Substitutions in a nanobody directed at a bacterial monooxygenase

The site on this target, an antibiotic biosynthesis monooxygenase from Pseudomonadota, poses a problem of mixed chemistry. Acidic, basic and hydrophobic side chains crowd together on a helical surface, beside a strand that offers backbone hydrogen bonds. A binder has to accommodate both signs of charge while fitting both shapes. All structures here, and all gains, losses and neutral effects, are computational estimates rather than measurements.

Target: MYAVTVLFDIRPEYESNFEARVVRQAAESLDLEPGCRVFDVCRDEDQRNRFFLYEIYDDDDAFRAHLESNHFQAFDDDIRAWVLKKKVWTYRRLRPLG

Starting nanobody: QVQLVESGGGLVQAGGTLKLSCAASGSISGMLTLAWYRQAPGKQRELVASILSNGKTIYADSVKGRFTISKDNAENTLYLRMNSLKPEDTAVYYCKAVQLPNGELDSYWGQGTQVTVSS

A model of the two together, with the target as the first chain:
Amino acid sequence: MYAVTVLFDIRPEYESNFEARVVRQAAESLDLEPGCRVFDVCRDEDQRNRFFLYEIYDDDDAFRAHLESNHFQAFDDDIRAWVLKKKVWTYRRLRPLG
Amino acid sequence: QVQLVESGGGLVQAGGTLKLSCAASGSISGMLTLAWYRQAPGKQRELVASILSNGKTIYADSVKGRFTISKDNAENTLYLRMNSLKPEDTAVYYCKAVQLPNGELDSYWGQGTQVTVSS
């Protein structure tokens, strides 16, 4: 399994808009992408404009296919003006095995 | 910063063939993905085809069997060969490249090339 973590810092005036939009994106990835196994969305309780995403894909090609999906491209377009910072890290998930 | 420039669009009769090119200002061999998208007037931009890793490709259902994506790493160029063109293929076609240097996911887009398919 291929793990991806994403950190978003969002312009404070768009925090609620981003929360709704990214929760919808999570649902779309889980529904439309057979290779997407986990898409957790977390919001920092103290720094309210910060979001953390934890994503699990079958492999690196499943993640690459996610990046080229129509629903992801729509999400990326919708949020672009709201984002102050986006960082993405990728990992081979060693445990659980799969 | 990578710049992408599309070329090869134009007017063609239905059933015709076109080959689109996308010249990159830097190396494409290290890109996470390379893709062609299209956008018809009044419609959302949609994926046409992509090269993922190790030569794996994906295609939109509407173009499978008619379009072929390919690349030339030595020339830093992405291609889309379009056969059996239909009026519904009329759109602006965009080249996209994605890289992930040091945790920063960067997407680059070309300015687009118009493809018009007449009946």

Numbering is sequential along each chain and follows no antibody scheme. Substitutions are always in the binder, and each variant is built on and compared with the best design so far, initially the starting nanobody.

The first variant is K56→S/L100→G/G103→H. In CDR2, K56 lies against target D61; in CDR3, L100 packs on target V88 and G103 forms a backbone hydrogen bond with it. Introduce these substitutions and the result is a large decline in predicted binding. No reliable pose emerges, and the lost packing cannot be separated from the bulk added at 103.

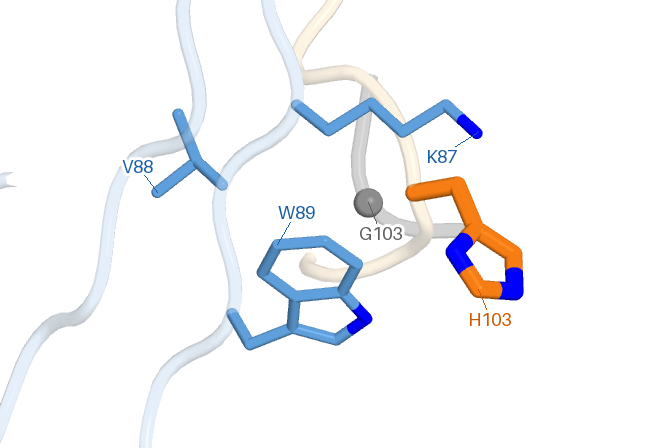
G103→H near target K87, V88 and W89, with the old side chain gray, the new one orange and target residues blue, as in all close-ups. Here and below, any dashes link polar atoms that lie close in one sampled model; only those that persist from model to model count as bonds in the text.

In CDR1, T33 touches target R64 and hydrogen-bonds to E68. In CDR3, K96 forms a salt bridge with target E68 and hydrogen-bonds to L67 and Q73. Consider T33→D/K96→R/G103→W, which also replaces the strand-pairing glycine: it is predicted to weaken binding greatly. The complex cannot be modelled with confidence. Aspartate may repel target E68, although either of the larger residues could also be responsible.

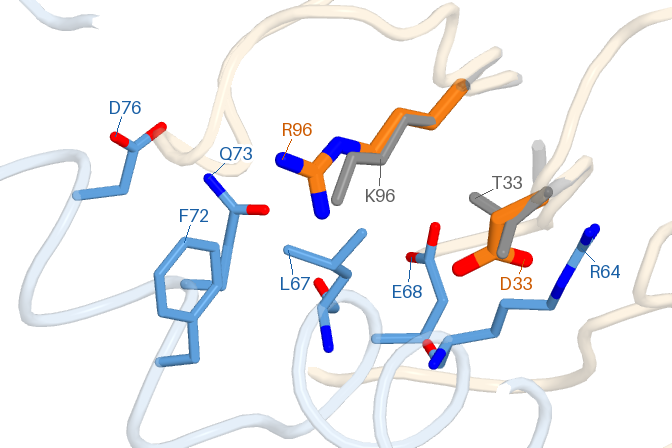
K96→R and T33→D laid onto the earlier pose, near target R64, L67, E68 and Q73.

S50→T/S53→D/N102→T alters two CDR2 serines and a CDR3 asparagine. S50 contacts target E68, S53 hydrogen-bonds to target D61 and touches R64, and N102 makes a backbone hydrogen bond to target K87. The predicted interface is about as good as that of the best design so far, which is retained. T50 still meets E68, now joined by binder A35, and D53 trades the D61 bond for a salt bridge with R64. T102 only grazes K87, and binder L32 loses its hydrogen bond to R64 and contact with L67. Gains and losses may cancel.

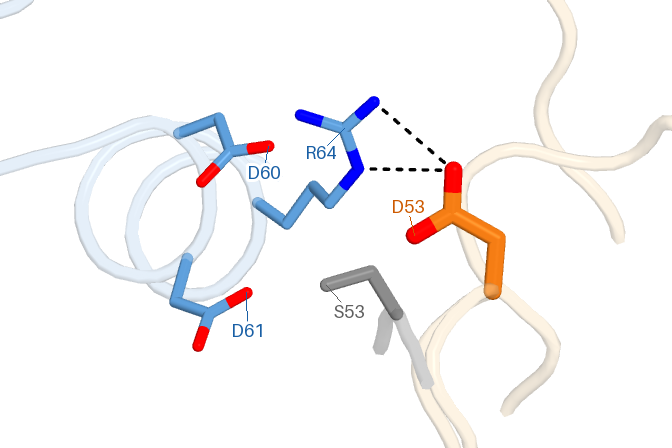
S53→D near target D60, D61 and R64.

T57→N changes a CDR2 residue with no persistent target contact. After this substitution, predicted affinity holds, and the variant is not adopted. N57 makes no lasting contact either, which probably explains why exchanging these polar residues matters little.

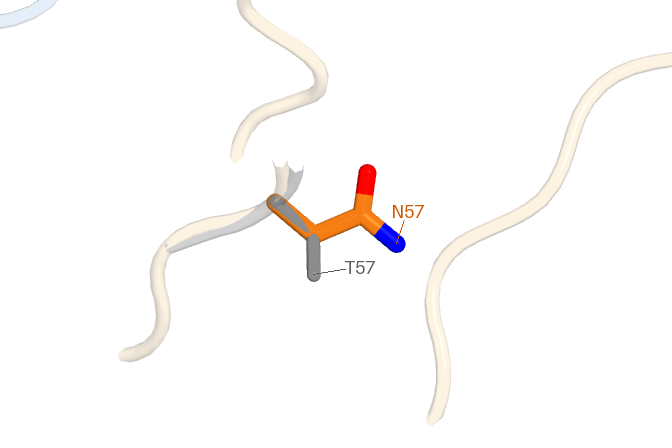
T57→N, with no target residue close enough to be drawn.

In CDR3, E104 rests against target K87 and forms a salt bridge with it. With E104→P, the computed affinity of the binder falls sharply. No dependable pose is found. Proline removes the charge and restricts the backbone next to the strand-pairing G103, and either effect could account for the loss.

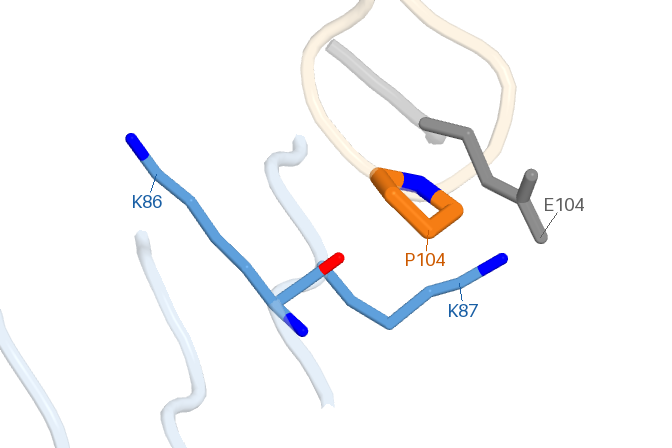
E104→P laid onto the earlier pose, near target K86 and K87.

L32→Q/S50→M/L52→D replaces three helix-facing residues. In CDR1, L32 packs on target R64 and L67 and makes a backbone hydrogen bond to R64. In CDR2, L52 covers target D61, R64 and A65, and S50 meets E68. Introducing all three gives a large predicted decline in binding. The pose is uncertain, but making both leucines polar plausibly weakens their packing on the helix.

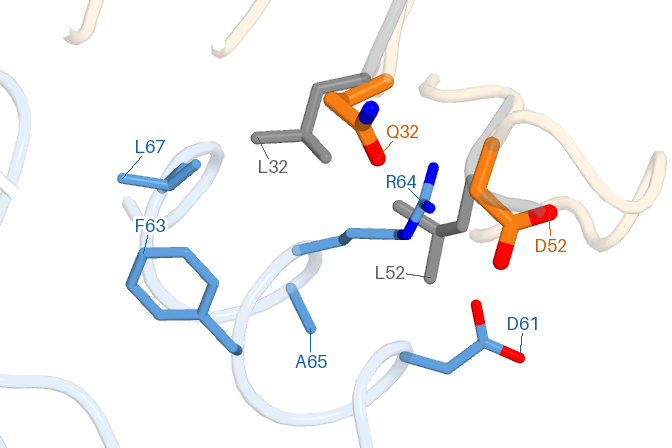
L52→D and L32→Q laid onto the earlier pose, near target D61, R64, A65 and L67.

Consider G103→E alone, at the glycine that pairs with the backbone of target V88. It is predicted to worsen binding considerably. The hydrogen bond survives and E103 gains packing on target W89, but binder L32, R45 and K56 lose contacts with target L67, D77 and D61, respectively. A side chain here may strain the loop or shift the whole binder, consistent with both earlier variants at this position.

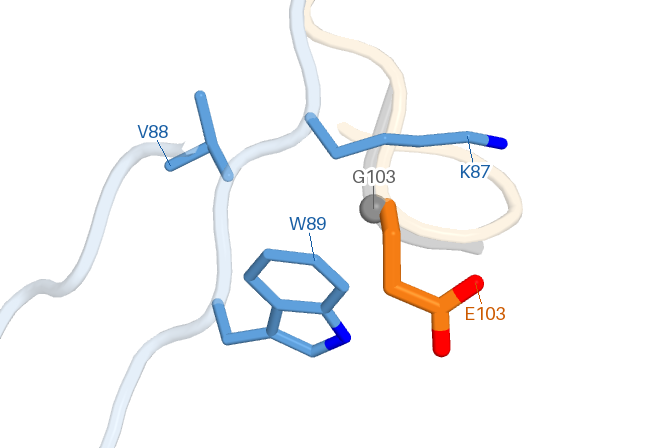
G103→E near target K87, V88 and W89.

L32→F/K96→R/G103→F enlarges the residues that contact target R64 and L67, E68, and V88, respectively. The modelled interface is far worse than that of the best design so far. No convincing pose results. Crowding is a reasonable inference, but because G103 is again replaced, the effects of F32 and R96 remain unknown.

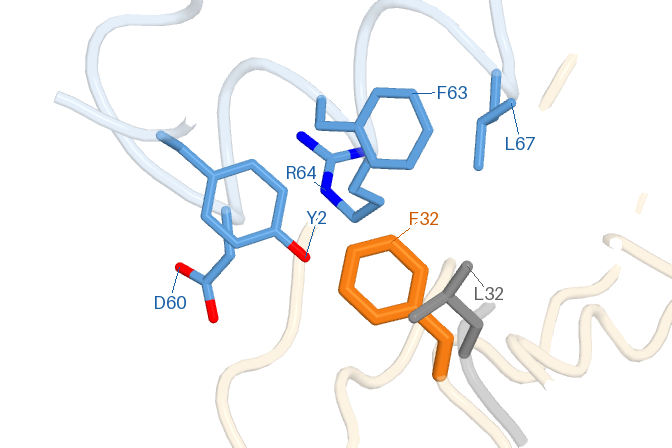
L32→F near target F63, R64 and L67.

M31→Y/L52→Q/L105→E involves all three CDRs. M31 only brushes target R64, L52 lies across target D61, R64 and A65, and L105 packs on target L67. As a result of these substitutions, predicted affinity decreases steeply. The binder has no well-defined placement. Two hydrophobic contact residues become polar, a likely cost, though the tyrosine may also contribute.

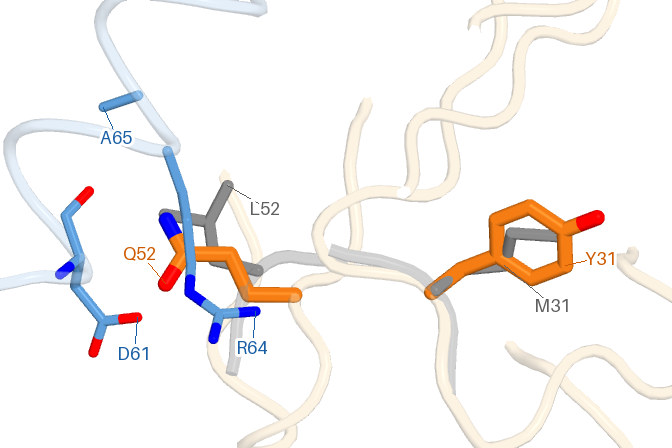
L52→Q and M31→Y laid onto the earlier pose, near target D61, R64 and A65.

L52→D is next tested alone, at the leucine covering target D61, R64 and A65. With this substitution, computed affinity falls a long way. No reliable complex is obtained, so this change suffices to disrupt the model. Aspartate probably gives up nonpolar packing while bringing a negative charge near D61; lost packing would also fit the variant containing glutamine here.

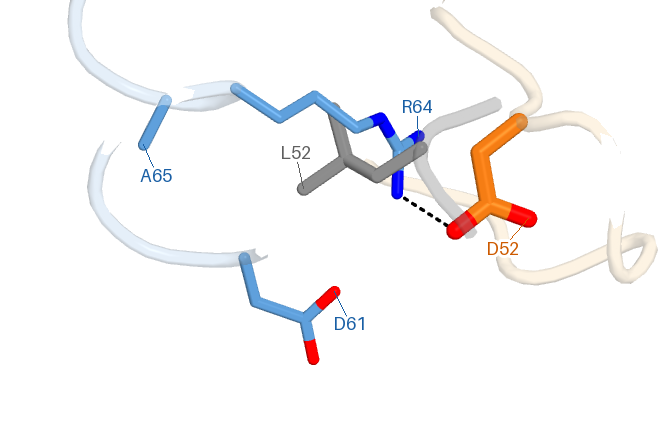
L52→D near target D61, R64 and A65.

T33→V/S53→G/E104→P replaces residues that hydrogen-bond to target E68 and D61 and form the salt bridge with K87. Introduce the three and predicted binding declines severely. The pose is again unresolved. Proline at 104 does this by itself, so the variant says little about the two lost hydroxyl groups.

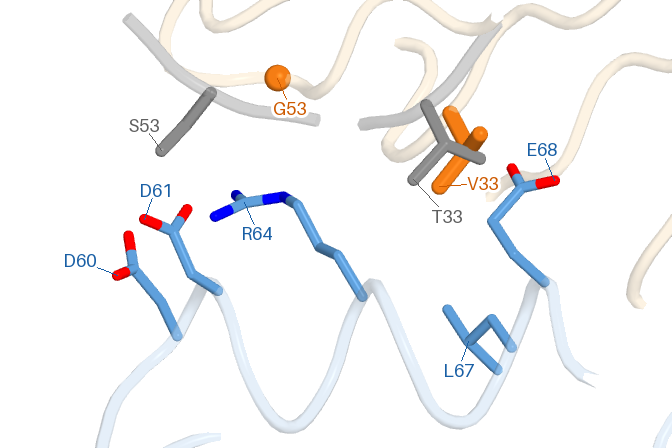
T33→V and S53→G near target D61, R64 and E68.

Consider L32→A, which shortens the side chain lying on target R64 and L67. It is expected to reduce binding greatly. A32 keeps its hydrogen bond and contact with R64 but no longer reaches L67. Binder L105 gains contact with target V88, while K56 and N102 lose their links to target D61 and K87. The L67 contact also disappears in the neutral S50→T/S53→D/N102→T variant, so the cost may lie in leucine's wider role in seating the loops.

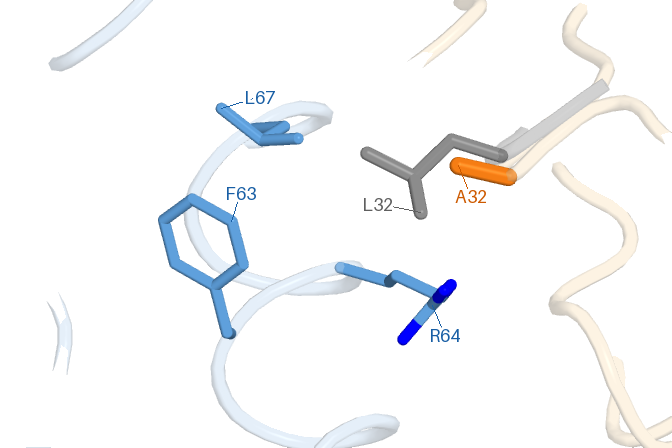
L32→A near target F63, R64 and L67.

L100→F/G103→A/L105→V is confined to CDR3, where L100 and G103 meet target V88 and L105 meets target L67. The predicted interface is much poorer than that of the best design so far. No pose is well supported. Even a methyl group may be unwelcome at 103, but the two leucine replacements prevent a firm assignment.

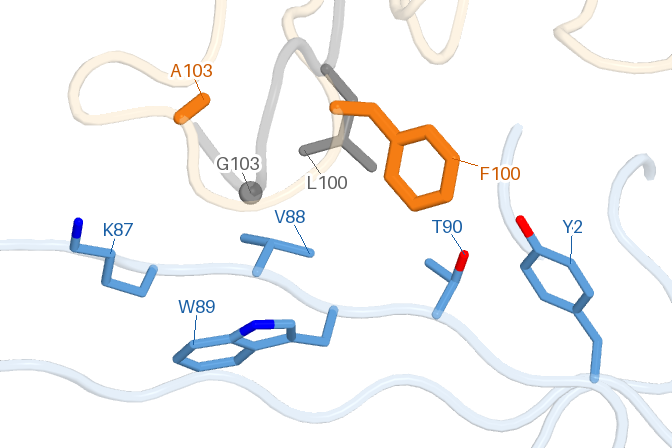
L100→F and G103→A near target K87, V88, W89 and T90.

S53→H/K56→R/L105→V changes two residues contacting target D61 and one packing on L67. As a result, modelled affinity decreases markedly. There is no trustworthy pose to interpret. Histidine could crowd the helix and valine could fall short of L67, but neither is tested alone.

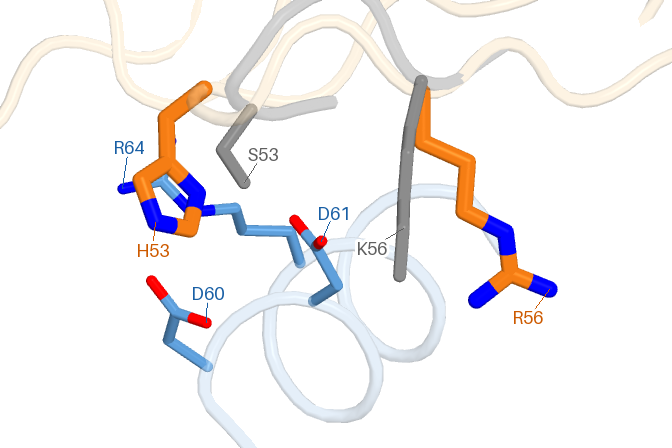
S53→H and K56→R laid onto the earlier pose, near target D60, D61 and R64.

E104→D shortens the acidic residue that packs on and pairs with target K87. With this substitution, predicted affinity rises, and the variant becomes the best design so far. D104 keeps the salt bridge without the packing, and the bridge from binder R45 to target D77 is lost. The contacts do not explain the gain, although a shorter, less flexible side chain may be easier to hold in place.

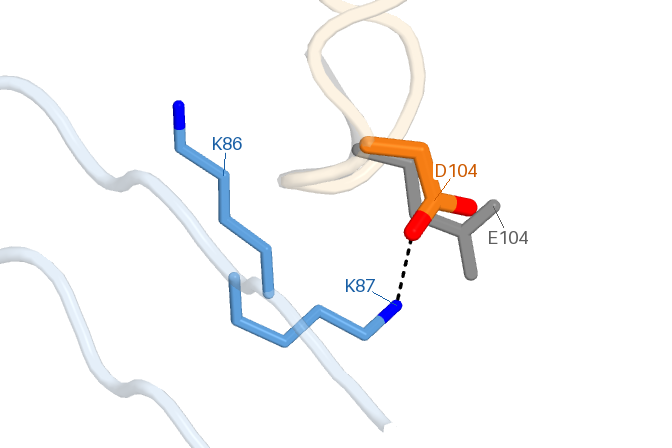
E104→D near target K86 and K87.

L32→I/A35→S/N102→Y is made with D104 in place. L32 contacts target R64, A35 in CDR1 barely reaches target E68, and N102 has a backbone hydrogen bond to target K87. Introducing this set brings a large predicted decline in binding. No credible pose is produced. Isoleucine branches closer to the backbone than leucine and may fit poorly, though the other substitutions could equally be the cause.

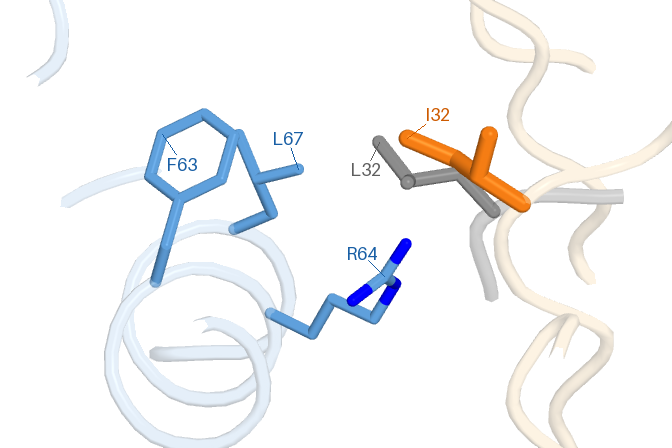
L32→I near target F63, R64 and L67.

Consider A35→H alone, at the small residue just within reach of target E68. It is predicted to worsen binding substantially. The model cannot place the binder with confidence. Binder T33, Y37, S50 and K96 already surround E68, so there is probably no room for a ring.

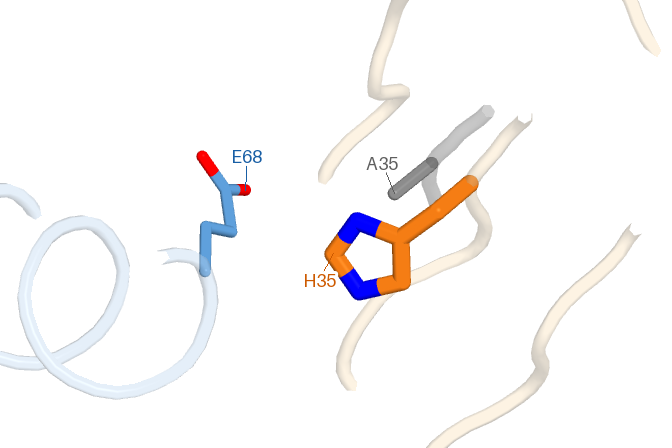
A35→H near target E68.

S50→G/G103→E/L105→Y alters contacts with target E68, V88 and L67, respectively. The computed interface is far worse than that of the best design so far. No reliable pose is available. G103→E is already costly alone in the starting design and may account for this result too.

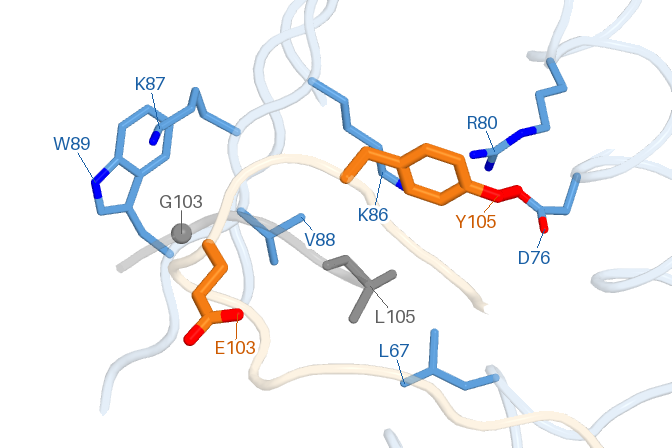
L105→Y and G103→E near target L67, K87, V88 and W89.

N54→E/G55→R/V98→T changes CDR2 and CDR3. In the best design so far, N54 hydrogen-bonds to target D61, G55 has no steady contact, and V98 lightly touches target L67 and E68. As a result of these substitutions, predicted affinity increases, and all three are kept. R55 forms salt bridges with target D60 and D61, E54 makes no persistent contact, and T98 only skims E68. Binder L52 leaves D61 but gains packing on target E68 and a backbone hydrogen bond to R64, while binder I58 and K96 lose links to target A65 and L67. Arginine's pairing with the two acids is the likeliest benefit, though no variant isolates it.

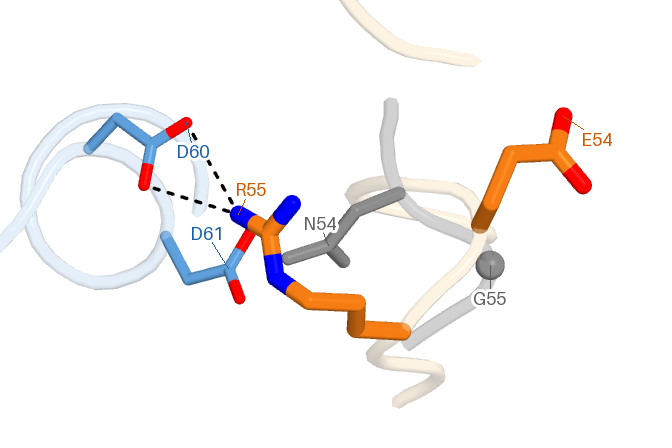
G55→R and N54→E near target D60 and D61.

The best design overall carries N54→E/G55→R/V98→T/E104→D. Its interface is modelled with confidence, and it is predicted to bind far better than the starting nanobody.

Final nanobody: QVQLVESGGGLVQAGGTLKLSCAASGSISGMLTLAWYRQAPGKQRELVASILSERKTIYADSVKGRFTISKDNAENTLYLRMNSLKPEDTAVYYCKATQLPNGDLDSYWGQGTQVTVSS

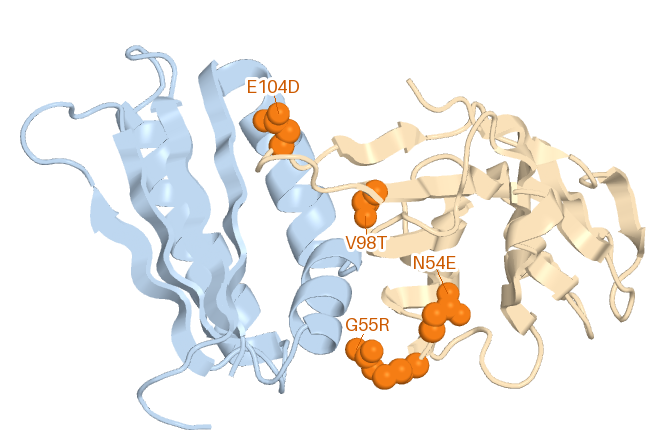
The final complex, with the target pale blue, the binder pale orange and side chains that differ from the start as orange spheres.

On the target's helical surface, the predictions favor binder leucines at 32 and 52 against R64 and its neighbors, with L105 covering target L67. Target E68 is held by binder T33, Y37 and K96 and flanked by L47 and S50, an arrangement that appears to need a small residue at 35. Target D60 and D61 seem to suit a positive charge at binder position 55, supported by S53 and K56. Along the strand, the predictions favor glycine at binder position 103 for pairing with target V88, with L100 packing alongside, and a short acid at 104 facing target K87.

The predictions disfavor alanine at binder position 32, histidine at 35, aspartate at 52, glutamate at 103 and proline at 104, each of which is costly alone. Every other replacement of G103 also fares poorly, though only in combination. Overall, the modelled gains come from designs that adjust charged residues while leaving the leucine packing and backbone pairing largely intact.